Q: How does a small protein grip a surface that is part greasy, part strongly charged? This site on ClpB, a bacterial chaperone, sets leucine, alanine and isoleucine side chains among many arginines and lysines, with a few acids between them. The binder is an 83-residue minibinder that presents two helices and the loop joining them.

Target, ClpB from Bacillota: MFYKPLNKEAITTIVDLLMKELNSRLKENKLKCTLTPRAKAFIAEEGFDPVYGARPLKRYLQKTVETLIAKIIIKDDPKPDTEFIVDEKNGELFVKGH

Starting binder: NNKKEEEEGEDDEEDELERLEERLERKERYKKFLEQKMENFLKDEDGEDPEEIREVIKEIKKLLKIVEKQMEEIAELLKEEEQ

Here is the predicted structure of the unmutated complex.
Amino acid sequence: MFYKPLNKEAITTIVDLLMKELNSRLKENKLKCTLTPRAKAFIAEEGFDPVYGARPLKRYLQKTVETLIAKIIIKDDPKPDTEFIVDEKNGELFVKGH
Amino acid sequence: NNKKEEEEGEDDEEDELERLEERLERKERYKKFLEQKMENFLKDEDGEDPEEIREVIKEIKKLLKIVEKQMEEIAELLKEEEQ
Repeated sequence: MFYKPLNKEAITTIVDLLMKELNSRLKENKLKCTLTPRAKAFIAEEGFDPVYGARPLKRYLQKTVETLIAKIIIKDDPKPDTEFIVDEKNGELFVKGH
Repeated sequence: NNKKEEEEGEDDEEDELERLEERLERKERYKKFLEQKMENFLKDEDGEDPEEIREVIKEIKKLLKIVEKQMEEIAELLKEEEQ
């Protein structure tokens, strides 16, 4: 059995990398997405699995943040260069101002 | 957004055409983003909970339906403006 100690900084770095990948895809639509520190910490805690590591984290971010952004893009048809700031409150991720 | 309602003539039709075309292009790019999201999600097969996968795919398909309907409406408006 392998069980890595939780290293908050390493998990957060992985979240940053995954966000960079998401932003590369959003860039084709001239859009950008940024996580608040609270949202980032929440995603790291909820999406990390000690057994499977960072792989569920990528899946979690795709399921939560990407889907949230996709819904807003379709509903609001945002202006070019819009930046989505994703925050967390009471166990829910949301886009600020939405 | 009622600036065009004040006895505006010929130039308003061309401006509206351009706006509709730009909007259609954005909707096409949104559709591609959703299609890429679905493909990426389906490619990642290891250790996944099938129920969670189904829920995400269901959501993406719902969004695709919405954007496709929006594109159809814009395309119809474009045909009317070009005549």

A: It has to cover the nonpolar patches and also answer the charges. Structures and outcomes here are all computed from modelled interfaces; none is measured. Each swap is judged against the baseline, the best design so far.

Q: Position 41 is on binder helix 1, where Phe41 lies against target Arg59 and Gln62. Say we engineer F41L into the binder. Gain, loss, or no real change in binding?

A: Gain, by prediction, and F41L joins the baseline. Leu41 gives up the side-chain contacts with Arg59 and Gln62, but its backbone now hydrogen-bonds to Arg59. Both target residues are polar, so a large aromatic ring may have had little to offer them.

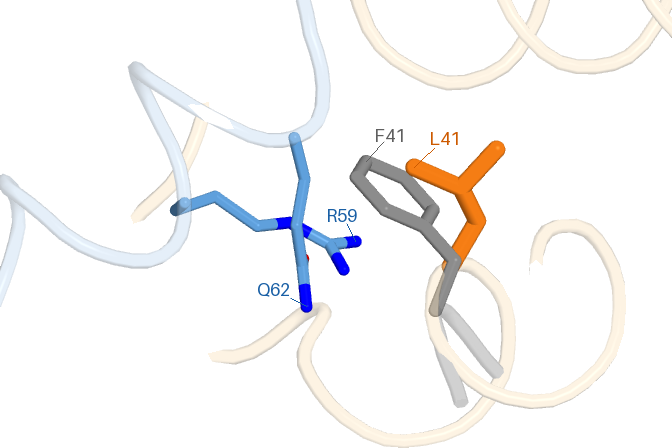
F41L near target residues Arg59 and Gln62, with the old side chain in gray, the new one in orange and the target in blue. These views use one predicted model apiece and draw its polar contacts as dashes; some don't hold up in repeat predictions, and the text doesn't count them.

Q: Next comes a trial with two swaps on helix 1 and one in the loop. Any binding benefit from K32E/N40D/E48K?

A: None. It's a predicted liability, and a large one, so the baseline stays. Residue 32 has no steady target contact either way. Asn40 loses its backbone hydrogen bond to Arg59, and Glu48 loses a salt bridge with that same arginine. Lys48 probably repels Arg59, like charge against like, though the three swaps can't be separated.

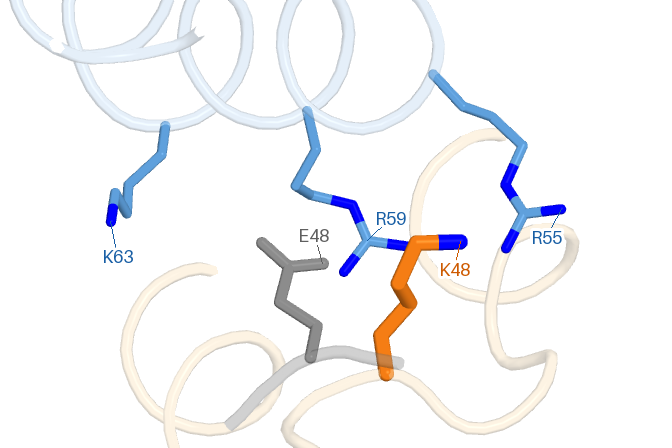
E48K, with target residues Arg55, Arg59 and Lys63.

Q: Does the L34I/K37D/D44M variant lose affinity for the target?

A: Yes, much affinity is lost in the prediction, and the baseline is kept. On helix 1, Ile34 still touches Ile74 as Leu34 does. Lys37 is different: it has a salt bridge with Glu66 and hydrogen bonds to Thr67 and the backbone of Gln62, while Asp37 sets a second negative charge near Glu66. In the loop, Met44 touches Lys58 and Arg59 but brings no charge to pair with them. Repulsion at Glu66 is a likely contributor, not a proven one.

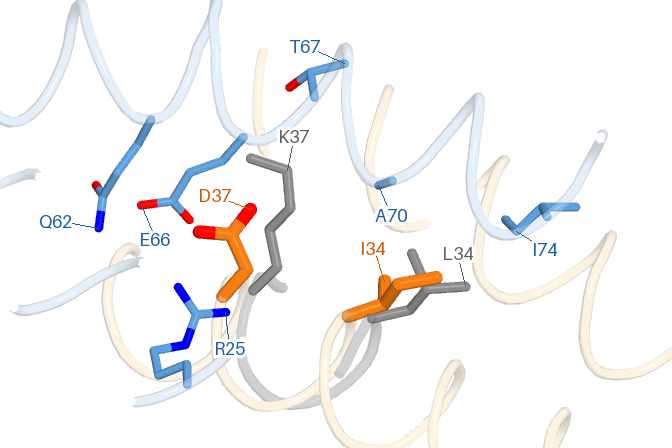
K37D and L34I, with target residues Arg25, Gln62, Glu66, Thr67, Ala70 and Ile74.

Q: Val56 sits on helix 2, against target Lys63. Say whether V56T raises binding.

A: It doesn't; it lowers it sharply in the model, so Val56 remains. Thr56 has only slight contact with Lys63. Elsewhere, Tyr30 loses Asn29, Phe33 loses Ala70, and the backbone bond from Leu41 to Arg59 disappears. The two side chains are similar in size, so threonine's added polarity may be what hurts.

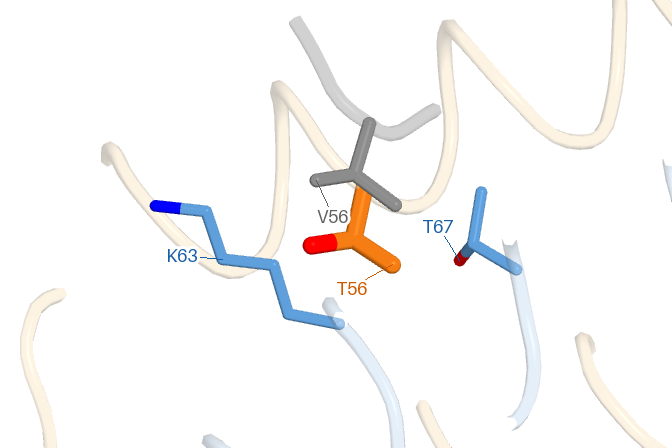
V56T, with target residues Lys63 and Thr67.

Q: Back to Lys37, with its salt bridge to Glu66. Say we engineer K37H into the binder. Gain, loss, or no real change?

A: A predicted gain, and K37H joins F41L in the baseline. His37 gives up the salt bridge but hydrogen-bonds to Glu66, Thr67 and the backbone of Gln62, and it also lies against Gln62 and Glu66. Perhaps a compact, polar aromatic ring suits this mixed spot better than a long charged chain.

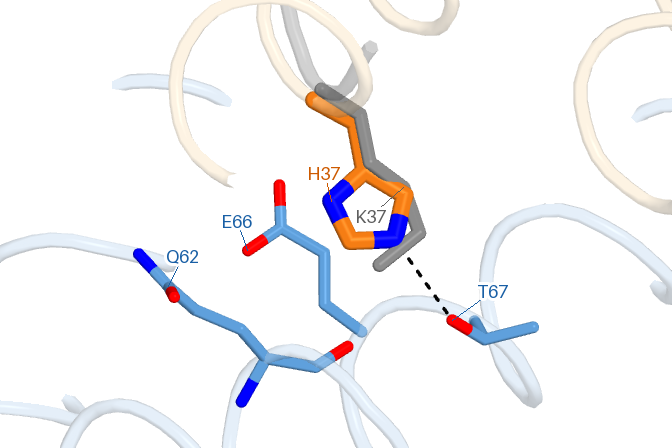
K37H, with target residues Gln62, Glu66 and Thr67.

Q: Any binding benefit from Y30H/L34M/E48P, two swaps on helix 1 and one in the loop?

A: None. The trio is a serious liability by prediction, and the baseline holds. Tyr30 touches Asn29, Ile73, Ile74 and Asp77; His30 keeps Ile73 and Asp77, including the hydrogen bond to Asp77, but loses the other two. Met34 keeps Ile74 and adds Ala70. Pro48 can't carry the negative charge of Glu48 near Arg59. The smaller, more polar ring at 30 may cost nonpolar cover, but no single swap can be blamed.

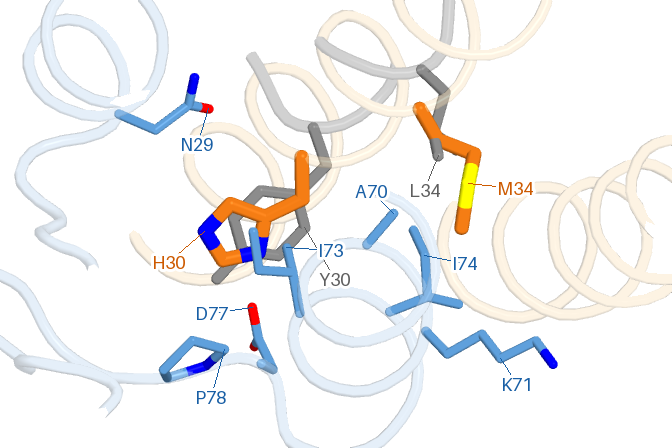
Y30H and L34M, with target residues Asn29, Ala70, Lys71, Ile73, Ile74, Asp77 and Pro78.

Q: Ile53, early in helix 2, rests on Arg59 and Lys63. Does the I53T variant lose affinity for the target?

A: No, affinity is preserved in the prediction, though with no gain to carry forward. Thr53 replaces the nonpolar contacts with hydrogen bonds to the same two residues. That looks like an even trade: less grease, more polarity, beside two charged side chains.

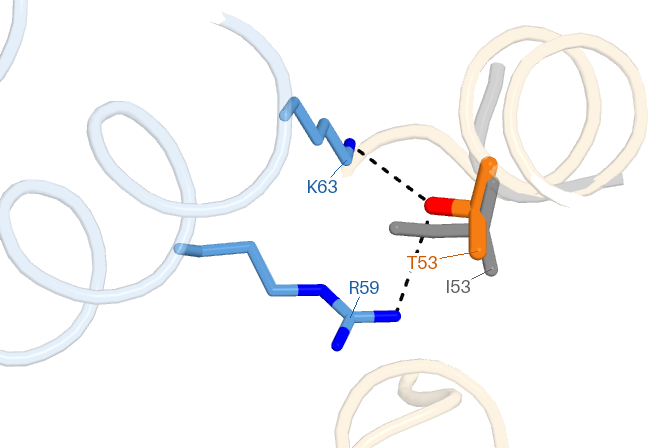
I53T, with target residues Arg59 and Lys63.

Q: Asp12 is on helix 1, with no steady target contact. Say whether D12T raises binding.

A: It doesn't; predicted binding is flat, and the baseline is unchanged. Thr12 touches nothing on the target either. The model does show a new salt bridge from binder Lys32 to target Glu28, but it brings no visible benefit.

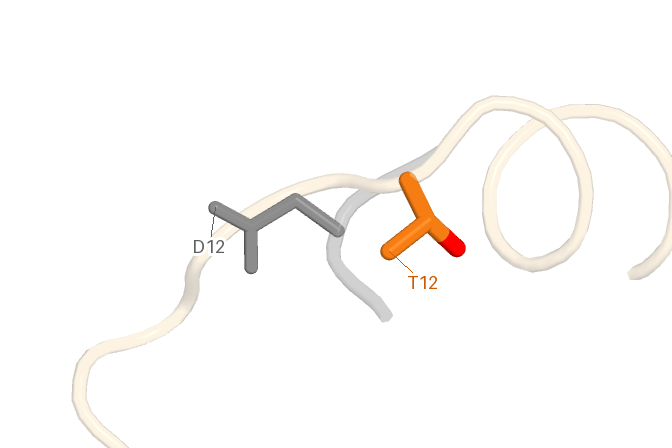
D12T, with no target residue close enough to be drawn.

Q: Say we engineer E35K into the binder, also on helix 1 and also without a steady contact. Gain, loss, or no real change?

A: No real change is expected, and Glu35 stays. Even a full reversal of charge matters little here, presumably because no target residue is near. The Lys32 salt bridge with Glu28 appears again, and again the prediction doesn't move.

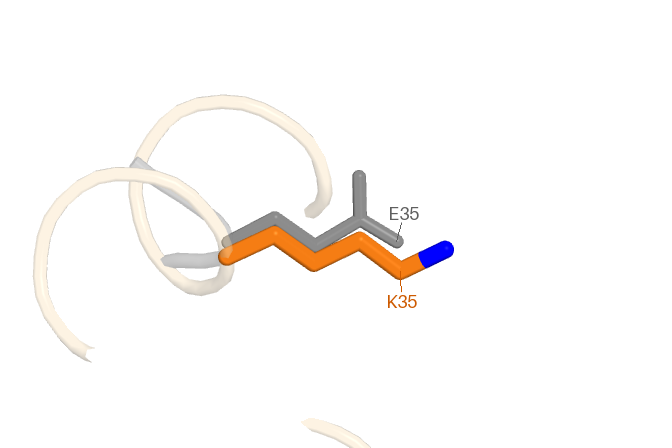
E35K, with no target residue close enough to be drawn.

Q: His37 could take back a full positive charge. Any binding benefit from H37R?

A: None. It's a predicted liability, so His37 stays. Arg37 forms a salt bridge with Glu66 and keeps the hydrogen bonds to Thr67 and the Gln62 backbone, but its contact with Gln62's side chain goes. Phe33 also loses Glu66, and Ile53 loses Lys63. As with Lys37, a salt bridge to Glu66 doesn't seem to make up for losing the histidine.

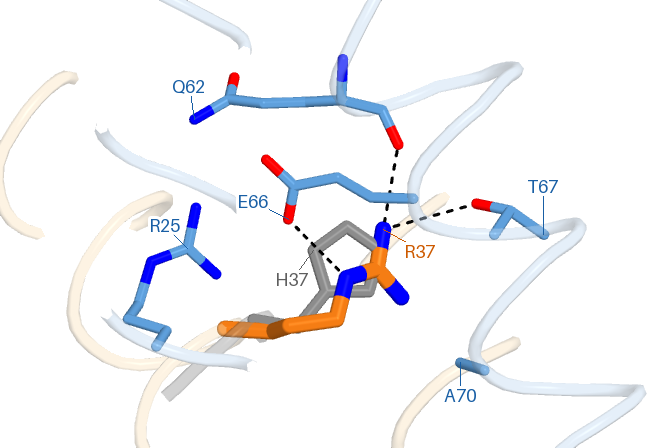
H37R, with target residues Arg25, Gln62, Glu66, Thr67 and Ala70.

Q: Does the I53V variant lose affinity for the target?

A: No, affinity is preserved by prediction, and the baseline is kept. The shorter Val53 has only slight contact with Arg59 and none with Lys63. Meanwhile Asp44, in the loop, gains a salt bridge with Arg59, which may offset the loss.

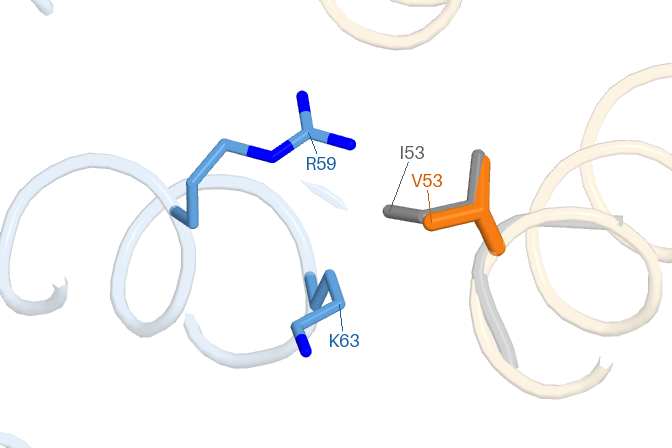
I53V, with target residues Arg59 and Lys63.

Q: Say whether Q36W/H37R/D46Q raises binding, with two swaps on helix 1 and one in the loop.

A: It doesn't; binding is flat in the model, and none of the three is adopted. Gln36 has slight contact with Arg25, while Trp36 spreads over Glu21, Leu22 and Arg25. Arg37 makes the same contacts as in its solo trial. Gln46 keeps a slight touch on Arg55 but loses Arg59. Since H37R alone is predicted to hurt, one or both partners may compensate, and the broad tryptophan is a candidate.

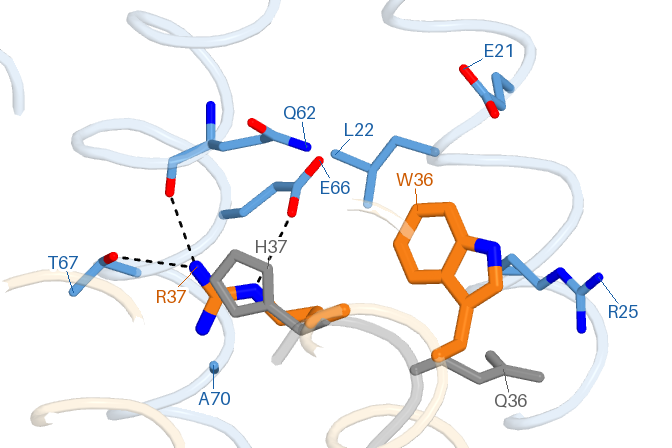
H37R and Q36W, with target residues Glu21, Leu22, Arg25, Gln62, Glu66, Thr67 and Ala70.

Q: Arg29, on helix 1, lies at the edge of target Glu28 and Asn29. Say we engineer R29Y into the binder. Gain, loss, or no real change?

A: Loss, by prediction, and Arg29 stays. Tyr29 has the same slight contacts, so they don't explain the result. Losing a positive charge beside Glu28 is a plausible reason.

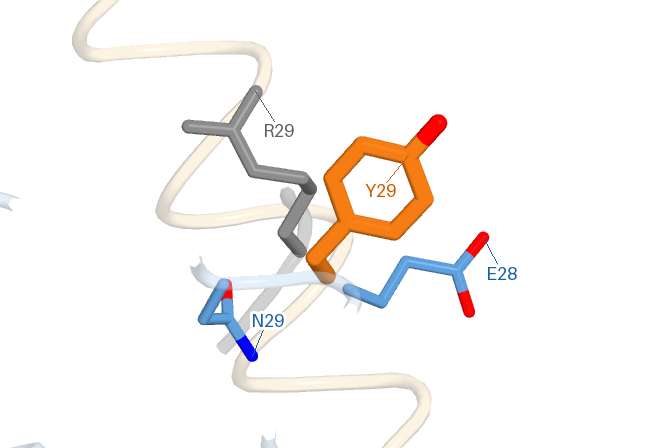
R29Y, with target residues Glu28 and Asn29.

Q: Leu63, on helix 2, covers Ala70, Lys71 and Ile74. Any binding benefit from L63V?

A: None. It's a large predicted liability, and Leu63 remains. Val63 reaches only Ile74. New contacts appear elsewhere, including a hydrogen bond from Tyr30 to the Pro78 backbone, yet they don't rescue the design. The smaller side chain probably leaves nonpolar surface uncovered.

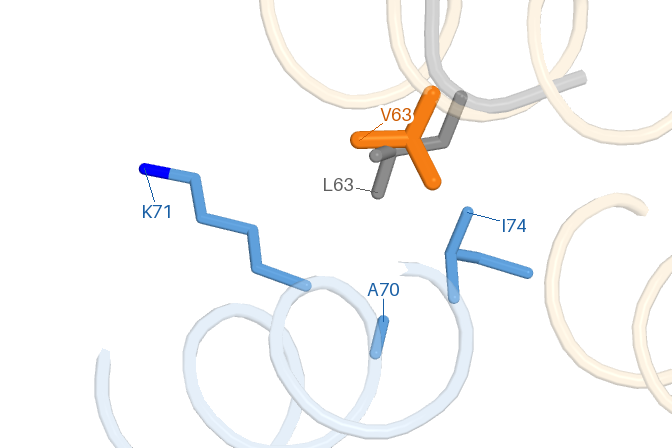
L63V, with target residues Ala70, Lys71 and Ile74.

Q: Asp46, in the loop, lies near Arg55 and Arg59. Does the D46S variant lose affinity for the target?

A: No, affinity is preserved in the prediction, and the baseline stays put. Ser46 keeps only a slight touch on Arg55. Asp46 has no firm contact to lose, which may be why removing its charge costs so little.

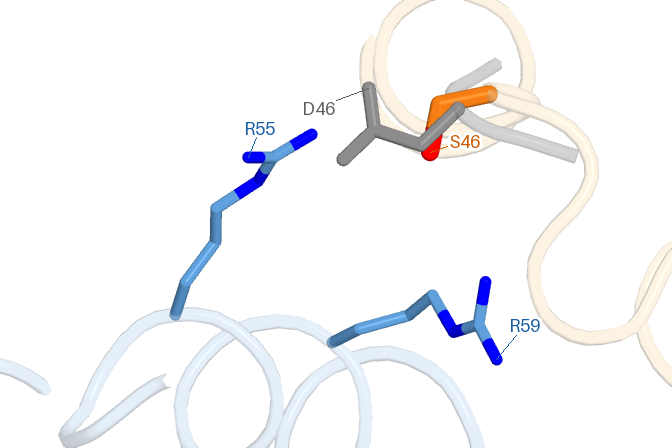
D46S, with target residues Arg55 and Arg59.

Q: Say whether G47D/I53T/Q70R raises binding: one swap in the loop, one early in helix 2 and one near that helix's end.

A: It does, by prediction, and all three enter the baseline. Gly47 has no steady contact, whereas Asp47 forms salt bridges with Arg59 and Lys63. Thr53 hydrogen-bonds to Lys63, and Arg70 hydrogen-bonds to the backbone of Ile74, which Gln70 only grazes. I53T alone is flat, so the gain probably needs G47D, Q70R or both. An acid between two basic residues makes chemical sense.

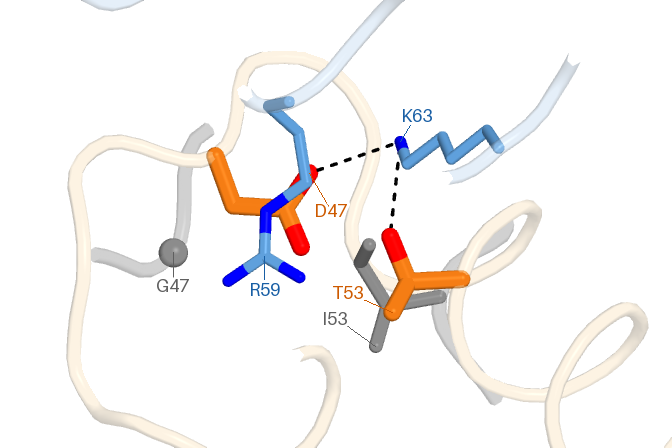
I53T and G47D, with target residues Arg59 and Lys63.

Q: Gln36 now lies against Arg25. Say we engineer Q36E into the binder. Gain, loss, or no real change?

A: No real change is predicted, so Gln36 stays. Glu36 gains a salt bridge with Arg25 but also sits near Glu28, a like charge. Attraction and repulsion may roughly cancel.

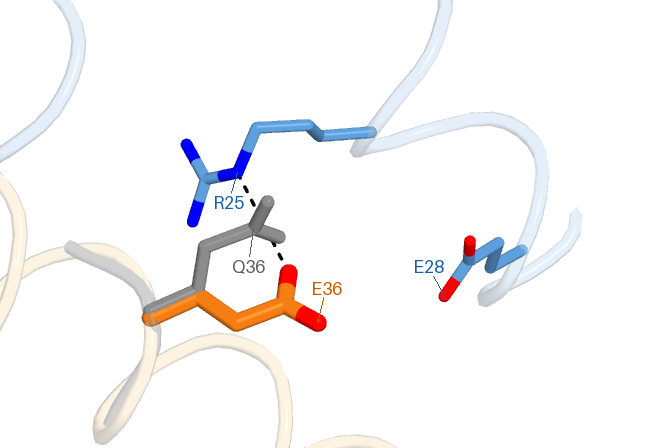
Q36E, with target residues Arg25 and Glu28.

Q: Which design is the overall best?

A: The baseline carrying F41L/K37H/G47D/I53T/Q70R, predicted to bind far better than the starting design.

Best binder: NNKKEEEEGEDDEEDELERLEERLERKERYKKFLEQHMENLLKDEDDEDPEETREVIKEIKKLLKIVEKRMEEIAELLKEEEQ

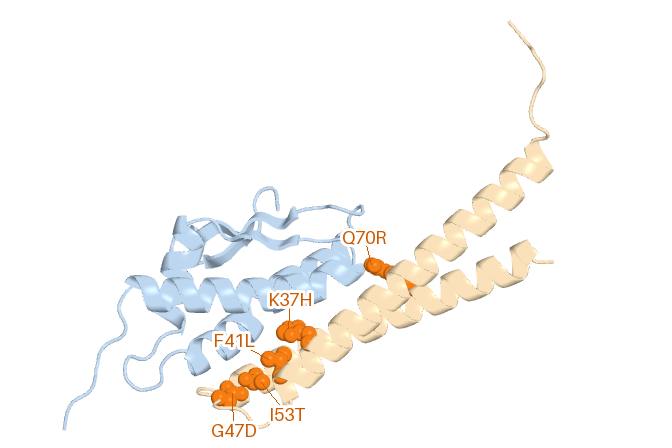
The whole complex, with the target in pale blue, the binder in pale orange and the side chains that differ from the start as orange spheres.

Q: So what does this target want from a binder?

A: The predictions favor nonpolar side chains that fill the greasy patches. Leu63 should keep its full size over Ala70 and Ile74, and Val56 should stay nonpolar. Tyr30, Phe33 and Leu34 cover Ile73, Ile74 and their neighbors; changes at 30 and 34 fare badly, but only in combinations.

At 41, leucine is favored over phenylalanine. At 37, histidine is favored over lysine or arginine, and aspartate looks risky beside Glu66. Arg29 is worth keeping near Glu28.

Around Arg59 and Lys63, acids suit the loop. Asp47 is the promising example, though its swap arrived with two others, as did Arg70. Lysine at 48 is best avoided, with the same caution. Position 53 accepts isoleucine, valine or threonine. Positions 12, 35 and 46 tolerate the changes tried, and so does 36 with glutamate, so they offer freedom more than grip. A new salt bridge, by itself, is no promise of tighter predicted binding.